# Interface mutations in a minibinder against a DUF349 protein

The target was a DUF349 domain-containing protein from Methanosarcinaceae, and the sequence used may represent a single domain. Its binding site was a helical surface with exposed hydrophobic side chains bordered by acidic ones.

Target sequence: MPIKEEIDSQIMDLWDEIFDLDDKSKEELEAKYAEWREVEPRLGEGVDEFVMHIESMKGISDESMLIYKEVKEIKVRYKQQKDEIQAKIDALNKEKERI

Starting 90-residue minibinder: SPDEVAEELEDLAEEMAELAELPDDEVDEEEAQEIAERMEELIEYLKGKDKEGLKQVKKRVSAIMAKLNQDSKTFKALAPVQSAFRKALA

The two are predicted to dock like this:
Amino acid sequence: MPIKEEIDSQIMDLWDEIFDLDDKSKEELEAKYAEWREVEPRLGEGVDEFVMHIESMKGISDESMLIYKEVKEIKVRYKQQKDEIQAKIDALNKEKERI
Amino acid sequence: SPDEVAEELEDLAEEMAELAELPDDEVDEEEAQEIAERMEELIEYLKGKDKEGLKQVKKRVSAIMAKLNQDSKTFKALAPVQSAFRKALA
């Protein structure tokens, strides 16, 4: 197998890992959003918009704020894992450019 | 039939290969998304019916994506297709 084709294969294996993480993060967040909707009547369907404004809102319950923090932690954890994989992809792309 | 669906899936992968050869600004994003959505439907149909055919087309799609910029319209359209392959082959 030519060296460039080997690198391409490794890159796509890493992309499969990122796609898997995206699927898992979506499942975990949707479960957490379902929990949040039970205690946060203002949440509705627009979770992303609510998240943008929650820290400036008044009357947010302790339970709602706890779930908000859990959502942020989930997003950070998956972003960190994906960023580590992306760095490997970037390094392989750079090596492919050298050869 | 599974054979006819597998043939259609291979044809759609070839259509995506043709889009991959275009400059990204010439790619119709809606067209790429429609092709990808049809591929996802066919992959679901073949689940449990043609494991080897799914593996072969997944490998072909991977080869297409490996040569694409990750920000391109075609790469982005194919990402959900790879997820569908992974689920169908799990």
């Amino acid at each position: 197998m030519p060296i460039k084709e080997e690198i391409d294969s490794q890159i796509m294996d890493l992309w499969d890992e990122i796609f898997d993480l995206d699927d898992k993060s979506k499942e975990e967040l949707e479960a957490k959003y379902a929990e949040w909707r039970e205690v946060e009547p203002r949440l509705g369907e627009g979770v992303d918009e609510f998240v943008m404004h929650i820290e400036s809102m008044k009357g947010i319950s302790d339970e709602s704020m706890l779930i908000y923090k859990e959502v942020k932690e989930i997003k950070v954890r998956y972003k960190q894992q994906k960023d580590e994989i992306q760095a490997k992809i970037d390094a392989l792309n750079k090596e492919k450019e050298r050869i | 039939s599974p054979d006819e669906v597998a043939e259609e899936l291979e044809d759609l992968a070839e259509e995506m290969a043709e889009l991959a050869e275009l400059p990204d600004d010439e790619v119709d994003e809606e067209e790429a998304q429609e092709i990808a959505e049809r591929m996802e439907e066919l992959i679901e149909y073949l689940k449990g019916k043609d494991k080897e055919g799914l593996k072969q087309v997944k490998k072909r799609v991977s080869a297409i994506m490996a040569k694409l910029n990750q920000d391109s319209k075609t790469f982005k359209a194919l990402a959900p297709v790879q997820s569908a392959f992974r689920k169908a082959l799990a």

On the binder's third helix, Ser62, Met65 and Ala66 surrounded target Met12. Met65 also reached target Phe19, Ala66 met target Asp8, and Lys58 formed a salt bridge with target Asp16. In the following loop, Gln70 lay against target Trp15 and hydrogen-bonded to target Gln86. On the fourth helix, Phe75, Ala79 and Gln82 covered target Phe19, with Phe75 also touching target Trp15 and Arg86 resting on target Asp20.

Nothing was measured in the laboratory: all structures were predicted, and each outcome was judged by a computed score for the interface. Every round mutated the best binder so far, called the template.

## Round 1: Glu40→Gln, Ser62→Gly, Gln70→Pro

Combining Glu40→Gln, Ser62→Gly and Gln70→Pro was predicted to diminish binding. Glycine removed the side chain that had met target Met12, and proline could not reproduce glutamine's hydrogen bond to target Gln86. Binder Glu40, on the second helix, had made no lasting contact. The variant could not be placed reliably on the target, so the cause remained unresolved, and the starting design stayed as the template.

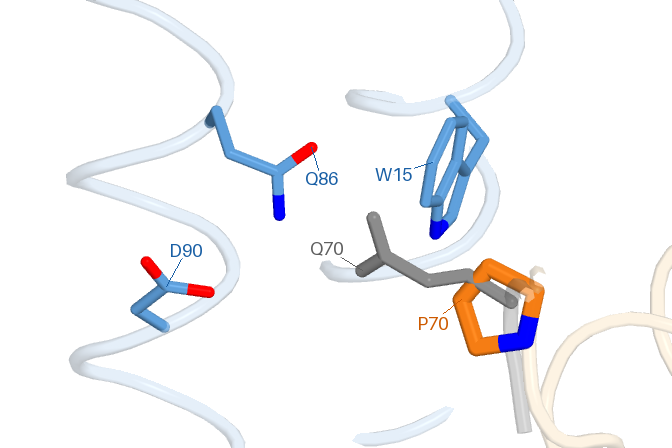
Binder Gln70→Pro, with the old side chain in gray, the new one in orange, and target Trp15, Gln86 and Asp90 in blue. Only one of the repeated predictions is pictured each time, with dashes for its possible hydrogen bonds; the discussion ignores those that don't recur across predictions.

## Round 2: Ala66→Val, Arg86→Asn

With Ala66→Val and Arg86→Asn, the design was far superior by the score. Valine kept alanine's contacts with target Asp8 and Met12, and its larger, branched side chain also reached target Ile11. Asn86 exchanged arginine's packing on target Asp20 for a hydrogen bond to target Asp16, while binder Ser83 gained a hydrogen bond to target Asp23. Both fuller hydrophobic packing and the new polar contacts may have helped. The pair was carried forward.

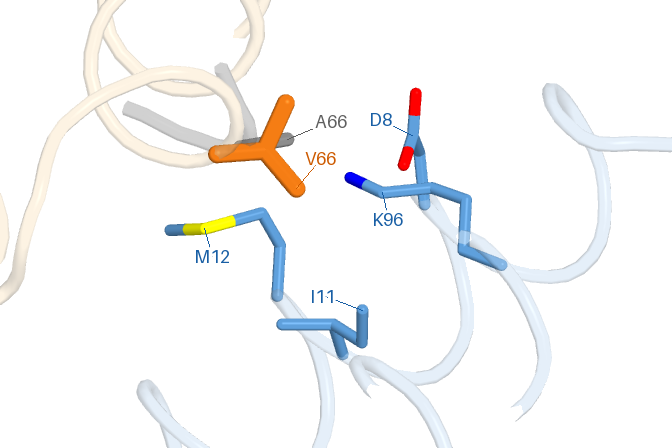
Binder Ala66→Val beside target Asp8, Ile11, Met12 and Lys96.

## Round 3: Gln70→Pro, Ala79→Ile, Gln82→Arg

Gln70→Pro, Ala79→Ile and Gln82→Arg were together predicted to boost binding. The binder shifted, and position 82 moved from target Phe19 to target Met12, where arginine formed salt bridges with target Asp13 and Asp16. Its long aliphatic stem and positive tip plausibly suited this boundary between hydrophobic and acidic surfaces. Ile79 offered target Phe19 a larger nonpolar side chain, and Pro70 stayed on target Trp15 without the former hydrogen bond.

Binder Phe75 gained packing against target Met12 and Phe19. In exchange, binder Lys58, Met65 and Ser83 lost their respective contacts with target Asp16, Phe19 and Asp23. All three mutations entered the template.

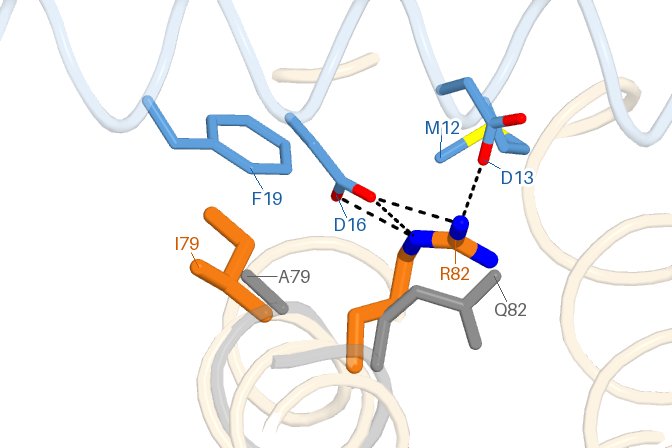
Binder Gln82→Arg and Ala79→Ile with target Met12, Asp13, Asp16 and Phe19, the earlier binder superimposed on the variant's pose.

## Round 4: Met65→Glu, Pro70→Ala, Arg82→Glu

The variant carrying Met65→Glu, Pro70→Ala and Arg82→Glu was far inferior by the score and had no dependable placement. In the template's arrangement, Glu65 would have put a charge against target Met12, and Glu82 would have faced like charges on target Asp13 and Asp16. Either could have been costly, as could loosening the loop beside target Trp15. The template was retained.

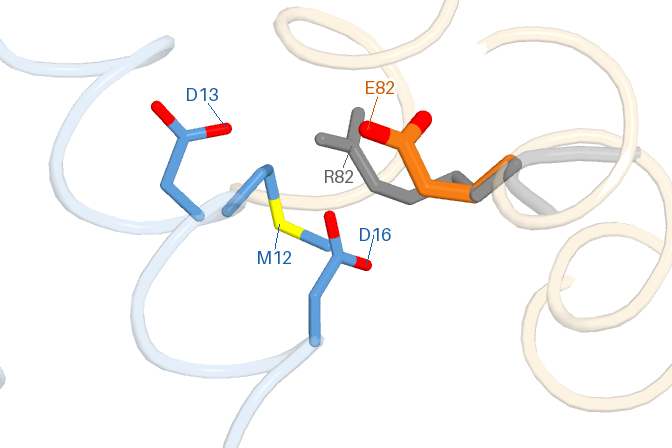
Binder Arg82→Glu overlaid on the template's pose, with target Met12, Asp13 and Asp16.

## Round 5: Ser62→Thr, Met65→Glu, Arg82→Pro

Introducing Ser62→Thr, Met65→Glu and Arg82→Pro was predicted to diminish binding sharply, and the set was discarded. All three original residues had touched target Met12. No convincing complex emerged, but likely liabilities included a charge replacing hydrophobic Met65 and a proline that both removed the Arg82 salt bridges and could distort the fourth helix.

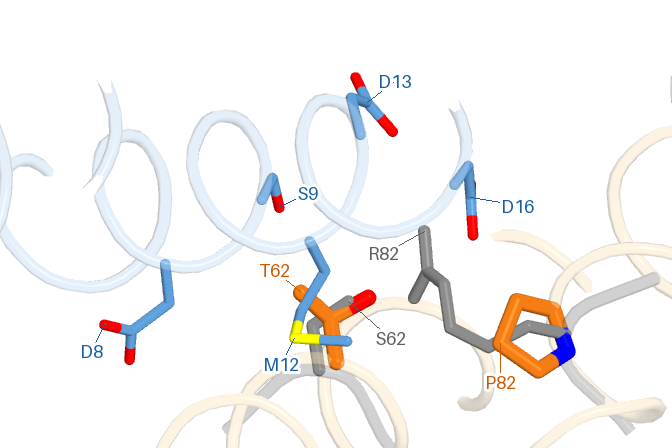
Binder Arg82→Pro and Ser62→Thr overlaid on the template's pose, with target Asp8, Ser9, Met12, Asp13 and Asp16.

## Round 6: Val66→Ala, Pro70→Arg, Ile79→Ala, Arg82→Gln

Val66→Ala, Pro70→Arg, Ile79→Ala and Arg82→Gln produced a greatly inferior design by the score. The alanines left less side chain to cover target Ile11 and Phe19, glutamine lacked the charge to pair with target Asp13 and Asp16, and a flexible arginine replaced the ring against target Trp15. These explanations remained tentative because the binder's position was uncertain. None of the mutations was kept.

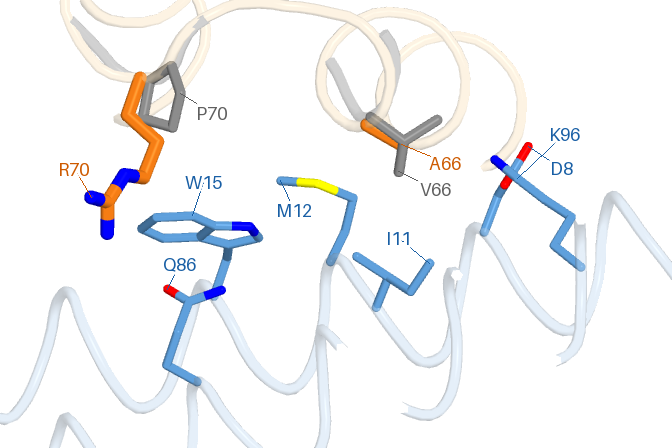
Binder Val66→Ala and Pro70→Arg overlaid on the template's pose, near target Asp8, Ile11, Met12 and Trp15.

## Round 7: Lys58→Asn, Ala63→Gly, Phe75→Met

Predicted binding diminished substantially with Lys58→Asn, Ala63→Gly and Phe75→Met, so the template stood. Phe75 had spanned target Met12, Trp15 and Phe19, whereas methionine only grazed the last of these. Position 58 lost a marginal contact with target Asp13, position 63 still brushed target Asp8, and binder Arg82 added packing on target Asp16. Loss of the broad aromatic ring seemed the likeliest cause, although glycine might also have destabilized the third helix.

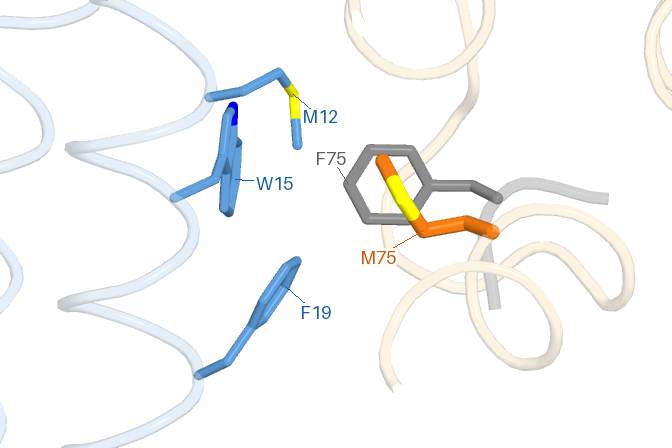
Binder Phe75→Met with target Met12, Trp15 and Phe19.

## Round 8: Glu37→Lys, Asn86→Arg

Glu37→Lys and Asn86→Arg left the score essentially unchanged. Position 37, on the second helix, stayed out of the interface. Arg86 replaced the hydrogen bond to target Asp16 with packing and a salt bridge, and it also paired with target Asp20. Binder Lys58 gained a salt bridge to target Asp13, and Arg82 packed against target Asp16. The added pairs brought no predicted benefit, perhaps because exposed charges were already well solvated. The template was unchanged.

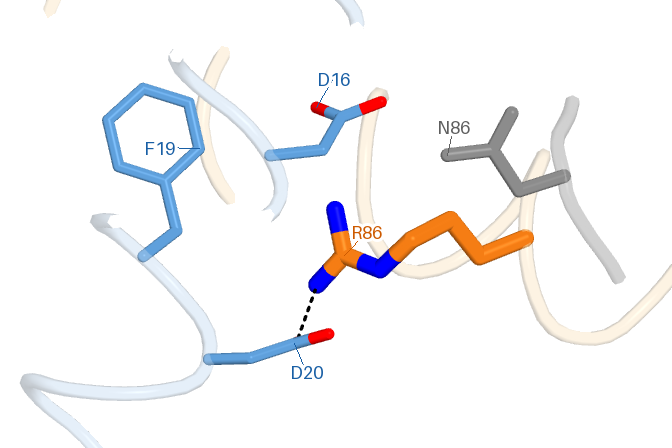
Binder Asn86→Arg with target Asp16, Phe19 and Asp20.

## Round 9: Lys58→Asn, Ser62→Asn, Asn86→Thr

By the score, the combination of Lys58→Asn, Ser62→Asn and Asn86→Thr was inferior, and it was dropped. Thr86 lost the hydrogen bond to target Asp16, possibly for lack of reach, and Asn58 no longer brushed target Asp13. Asn62 touched target Asp8 as well as Met12, and binder Lys59 formed a salt bridge with target Glu5, but these additions apparently did not compensate.

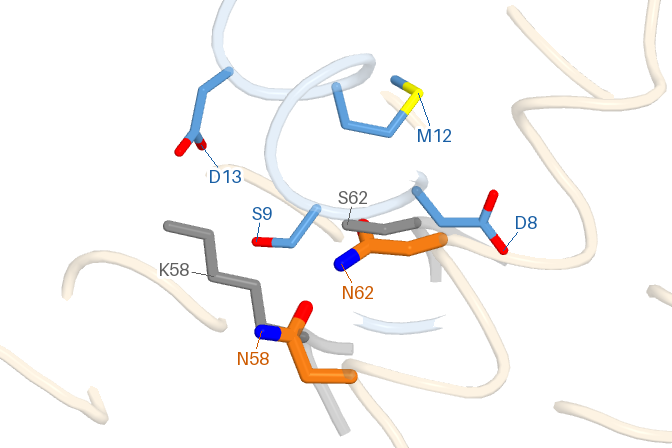
Binder Ser62→Asn and Lys58→Asn with target Asp8, Ser9, Met12 and Asp13.

## Round 10: Ile79→Phe, Asn86→His

Pairing Ile79→Phe with Asn86→His was predicted to diminish binding severely. Phenylalanine may have been too bulky for the space isoleucine filled against target Phe19, and histidine may have missed asparagine's hydrogen bond to target Asp16. The modelled complex was too uncertain to distinguish these possibilities, and neither mutation was adopted.

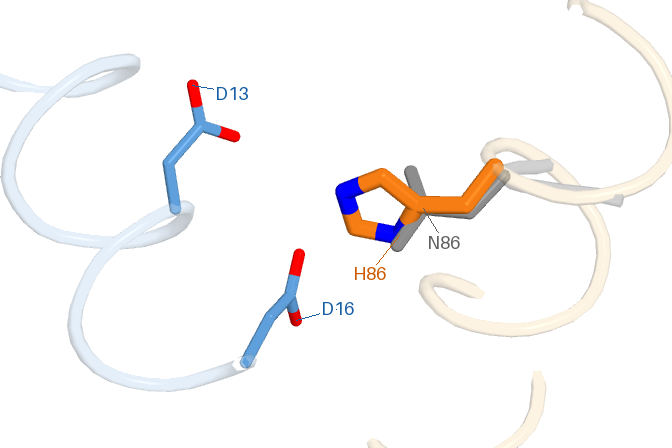
Binder Asn86→His overlaid on the template's pose, with target Asp13 and Asp16.

## Round 11: Ser62→Leu, Pro70→Met, Phe75→Thr, Asn86→Lys

Ser62→Leu, Pro70→Met, Phe75→Thr and Asn86→Lys made the design far inferior by the score, with no well-defined binding mode. Small, polar threonine was unlikely to replace the aromatic ring across target Met12, Trp15 and Phe19. The other mutations added bulk near target Met12, altered the loop at target Trp15 and removed the asparagine bonded to target Asp16. Any could have contributed, and the template was kept.

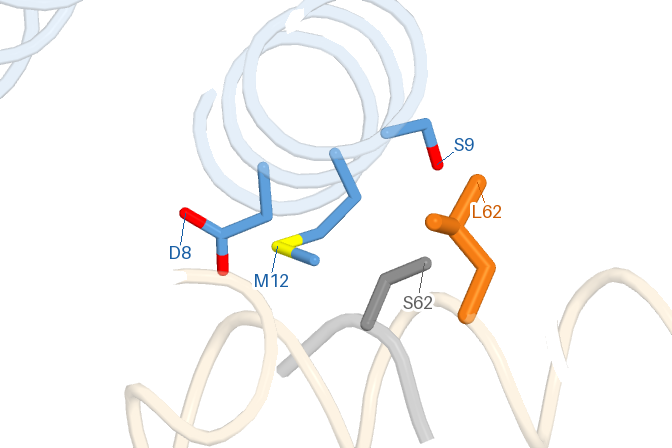
Binder Ser62→Leu overlaid on the template's pose, with target Asp8, Ser9 and Met12.

## Round 12: Glu40→Gln, Ser62→Gly, Ser83→Lys, Phe85→Leu

The set Glu40→Gln, Ser62→Gly, Ser83→Lys and Phe85→Leu was predicted to boost binding and became the template. Whereas Ser83 had made no persistent contact, lysine lay along target Phe19 and formed a salt bridge with target Asp23, matching both kinds of surface. Gly62 only skimmed target Met12, binder Met65 regained target Phe19, and binder Phe75 lost target Met12. Positions 40 and 85 remained outside the interface.

Lys83 was a plausible contributor but was not tested alone. The template now contained every mutation from round 1, suggesting that their effects depended on the surrounding sequence.

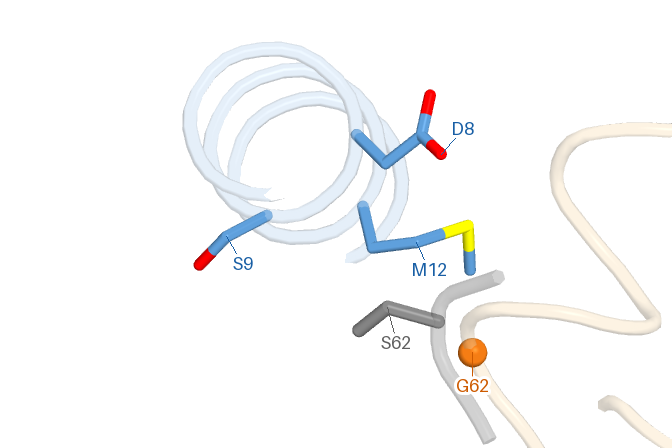
Binder Ser62→Gly with target Asp8, Ser9 and Met12.

## Round 13: Gly62→Leu, Pro70→Ala

After Gly62→Leu and Pro70→Ala, the design was far inferior by the score and was set aside. Leucine extended glycine's faint contact into packing on target Asp8, Ser9 and Met12, and alanine still met target Trp15, but binder Met65 lost target Phe19. These contacts did not readily explain so large a decline. Bulk at position 62 may have hindered close seating of the helix, or alanine may have made the loop less rigid.

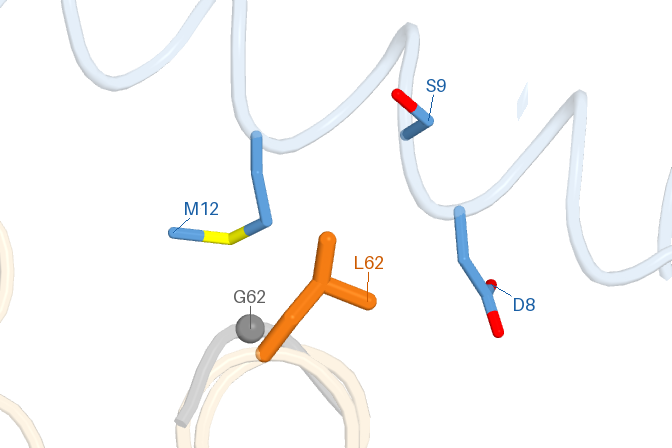
Binder Gly62→Leu with target Asp8, Ser9 and Met12.

## Round 14: Arg82→His, Lys83→Glu

Arg82→His with Lys83→Glu was predicted to diminish binding. Histidine retained target Met12 and hydrogen-bonded to target Asp16, but the salt bridges to target Asp13 and Asp16 disappeared. Glu83 lost the pairing with target Asp23 and scarcely reached target Phe19, which binder Met65 also lost. Poorer charge complementarity was a reasonable explanation, and the template kept both basic residues.

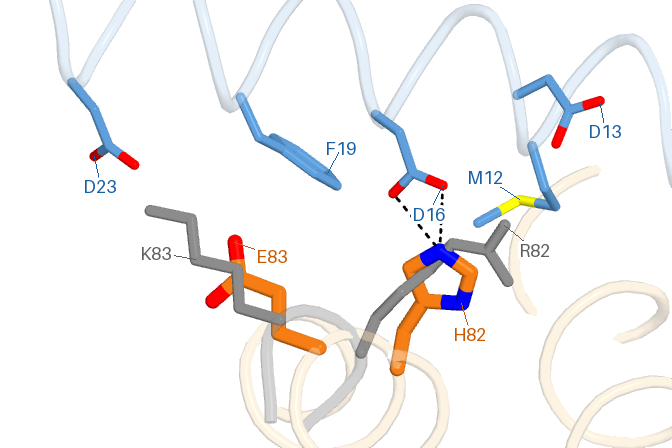
Binder Arg82→His and Lys83→Glu with target Met12, Asp13, Asp16, Phe19 and Asp23.

## Round 15: Ile79→Ala, Arg82→Gln, Asn86→Arg

Restoring starting residues through Ile79→Ala, Arg82→Gln and Asn86→Arg proved far inferior by the score. Ala79 still touched target Phe19, and Gln82 packed on target Met12 and Phe19 but lacked arginine's salt bridges. Arg86 rested on target Asp16 and paired with target Asp20, while binder Lys58 paired with target Asp16. Since Arg86 had been tolerated in round 8, the decline more probably arose at positions 79 or 82. The template was retained.

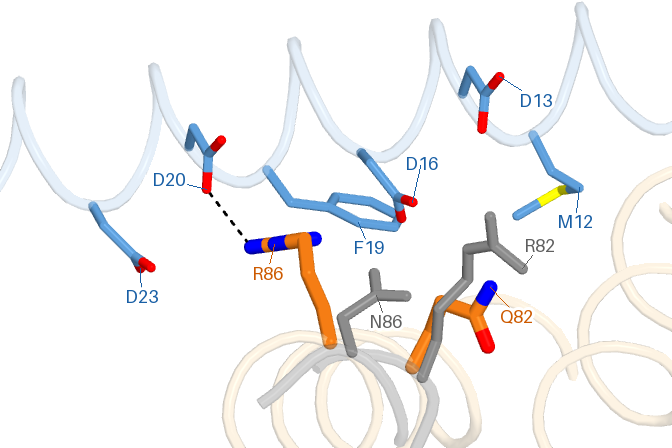
Binder Arg82→Gln and Asn86→Arg with target Met12, Asp13, Asp16, Phe19, Asp20 and Asp23.

## Round 16: Gly62→Met, Phe75→Met, Lys83→Met, Asn86→Trp

Gly62→Met, Phe75→Met, Lys83→Met and Asn86→Trp were predicted to diminish binding greatly and were not kept. They added bulk beside target Met12 and removed the ring against target Trp15 and Phe19, the charge facing target Asp23 and the amide bonded to target Asp16. No reliable complex was obtained, but extra hydrophobic surface apparently could not replace these specific interactions.

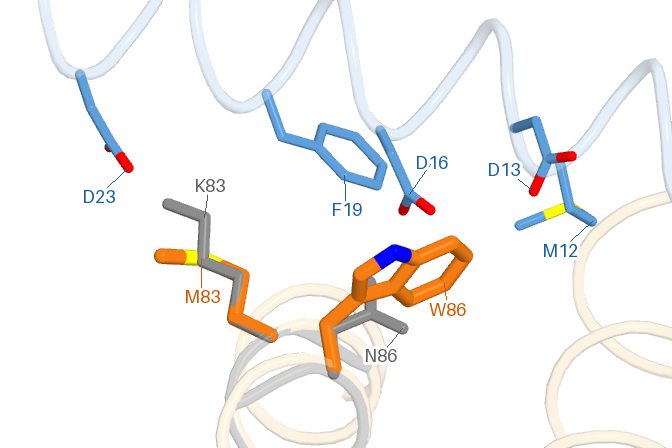
Binder Lys83→Met and Asn86→Trp overlaid on the template's pose, with target Met12, Asp13, Asp16, Phe19 and Asp23.

## Resulting design

The best design came from round 12. It was far superior to the start by the score and had a confidently predicted interface. It carried Glu40→Gln, Ser62→Gly, Ala66→Val, Gln70→Pro, Ala79→Ile, Gln82→Arg, Ser83→Lys, Phe85→Leu and Arg86→Asn.

Final sequence: SPDEVAEELEDLAEEMAELAELPDDEVDEEEAQEIAERMQELIEYLKGKDKEGLKQVKKRVGAIMVKLNPDSKTFKALIPVRKALNKALA

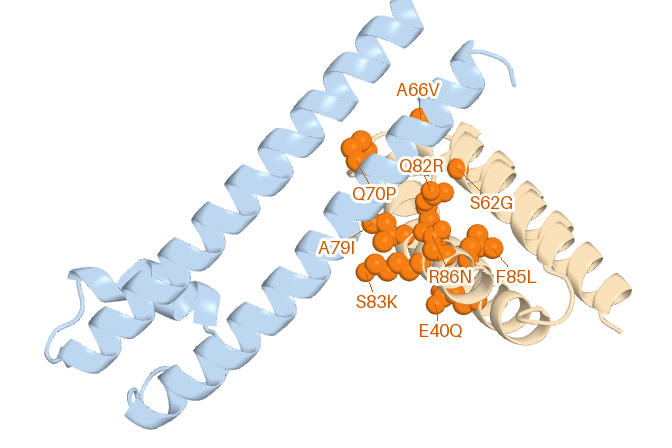
The final complex, with the target in pale blue, the binder in pale orange and side chains differing from the start as orange spheres.

## What the predictions favored

The predictions favored closely fitted hydrophobic side chains at the center of the site: binder Val66 against target Ile11 and Met12, Met65 across target Met12 and Phe19, Pro70 on target Trp15, aromatic Phe75 across target Trp15 and Phe19, and Ile79 on target Phe19. At the acidic border, they favored long basic residues able to pack and pair at once, with binder Arg82 facing target Asp13 and Asp16 and Lys83 facing target Asp23. Binder position 86 accepted asparagine or arginine as a partner for target Asp16, and the leading designs kept position 62 small.

Because mutations were always combined, these individual preferences remained inferences. The predictions argued against acidic residues at binder positions 65, 82 and 83, bulk at 62, proline at 82, replacing Ile79 with alanine or phenylalanine, and removing the aromatic ring at 75.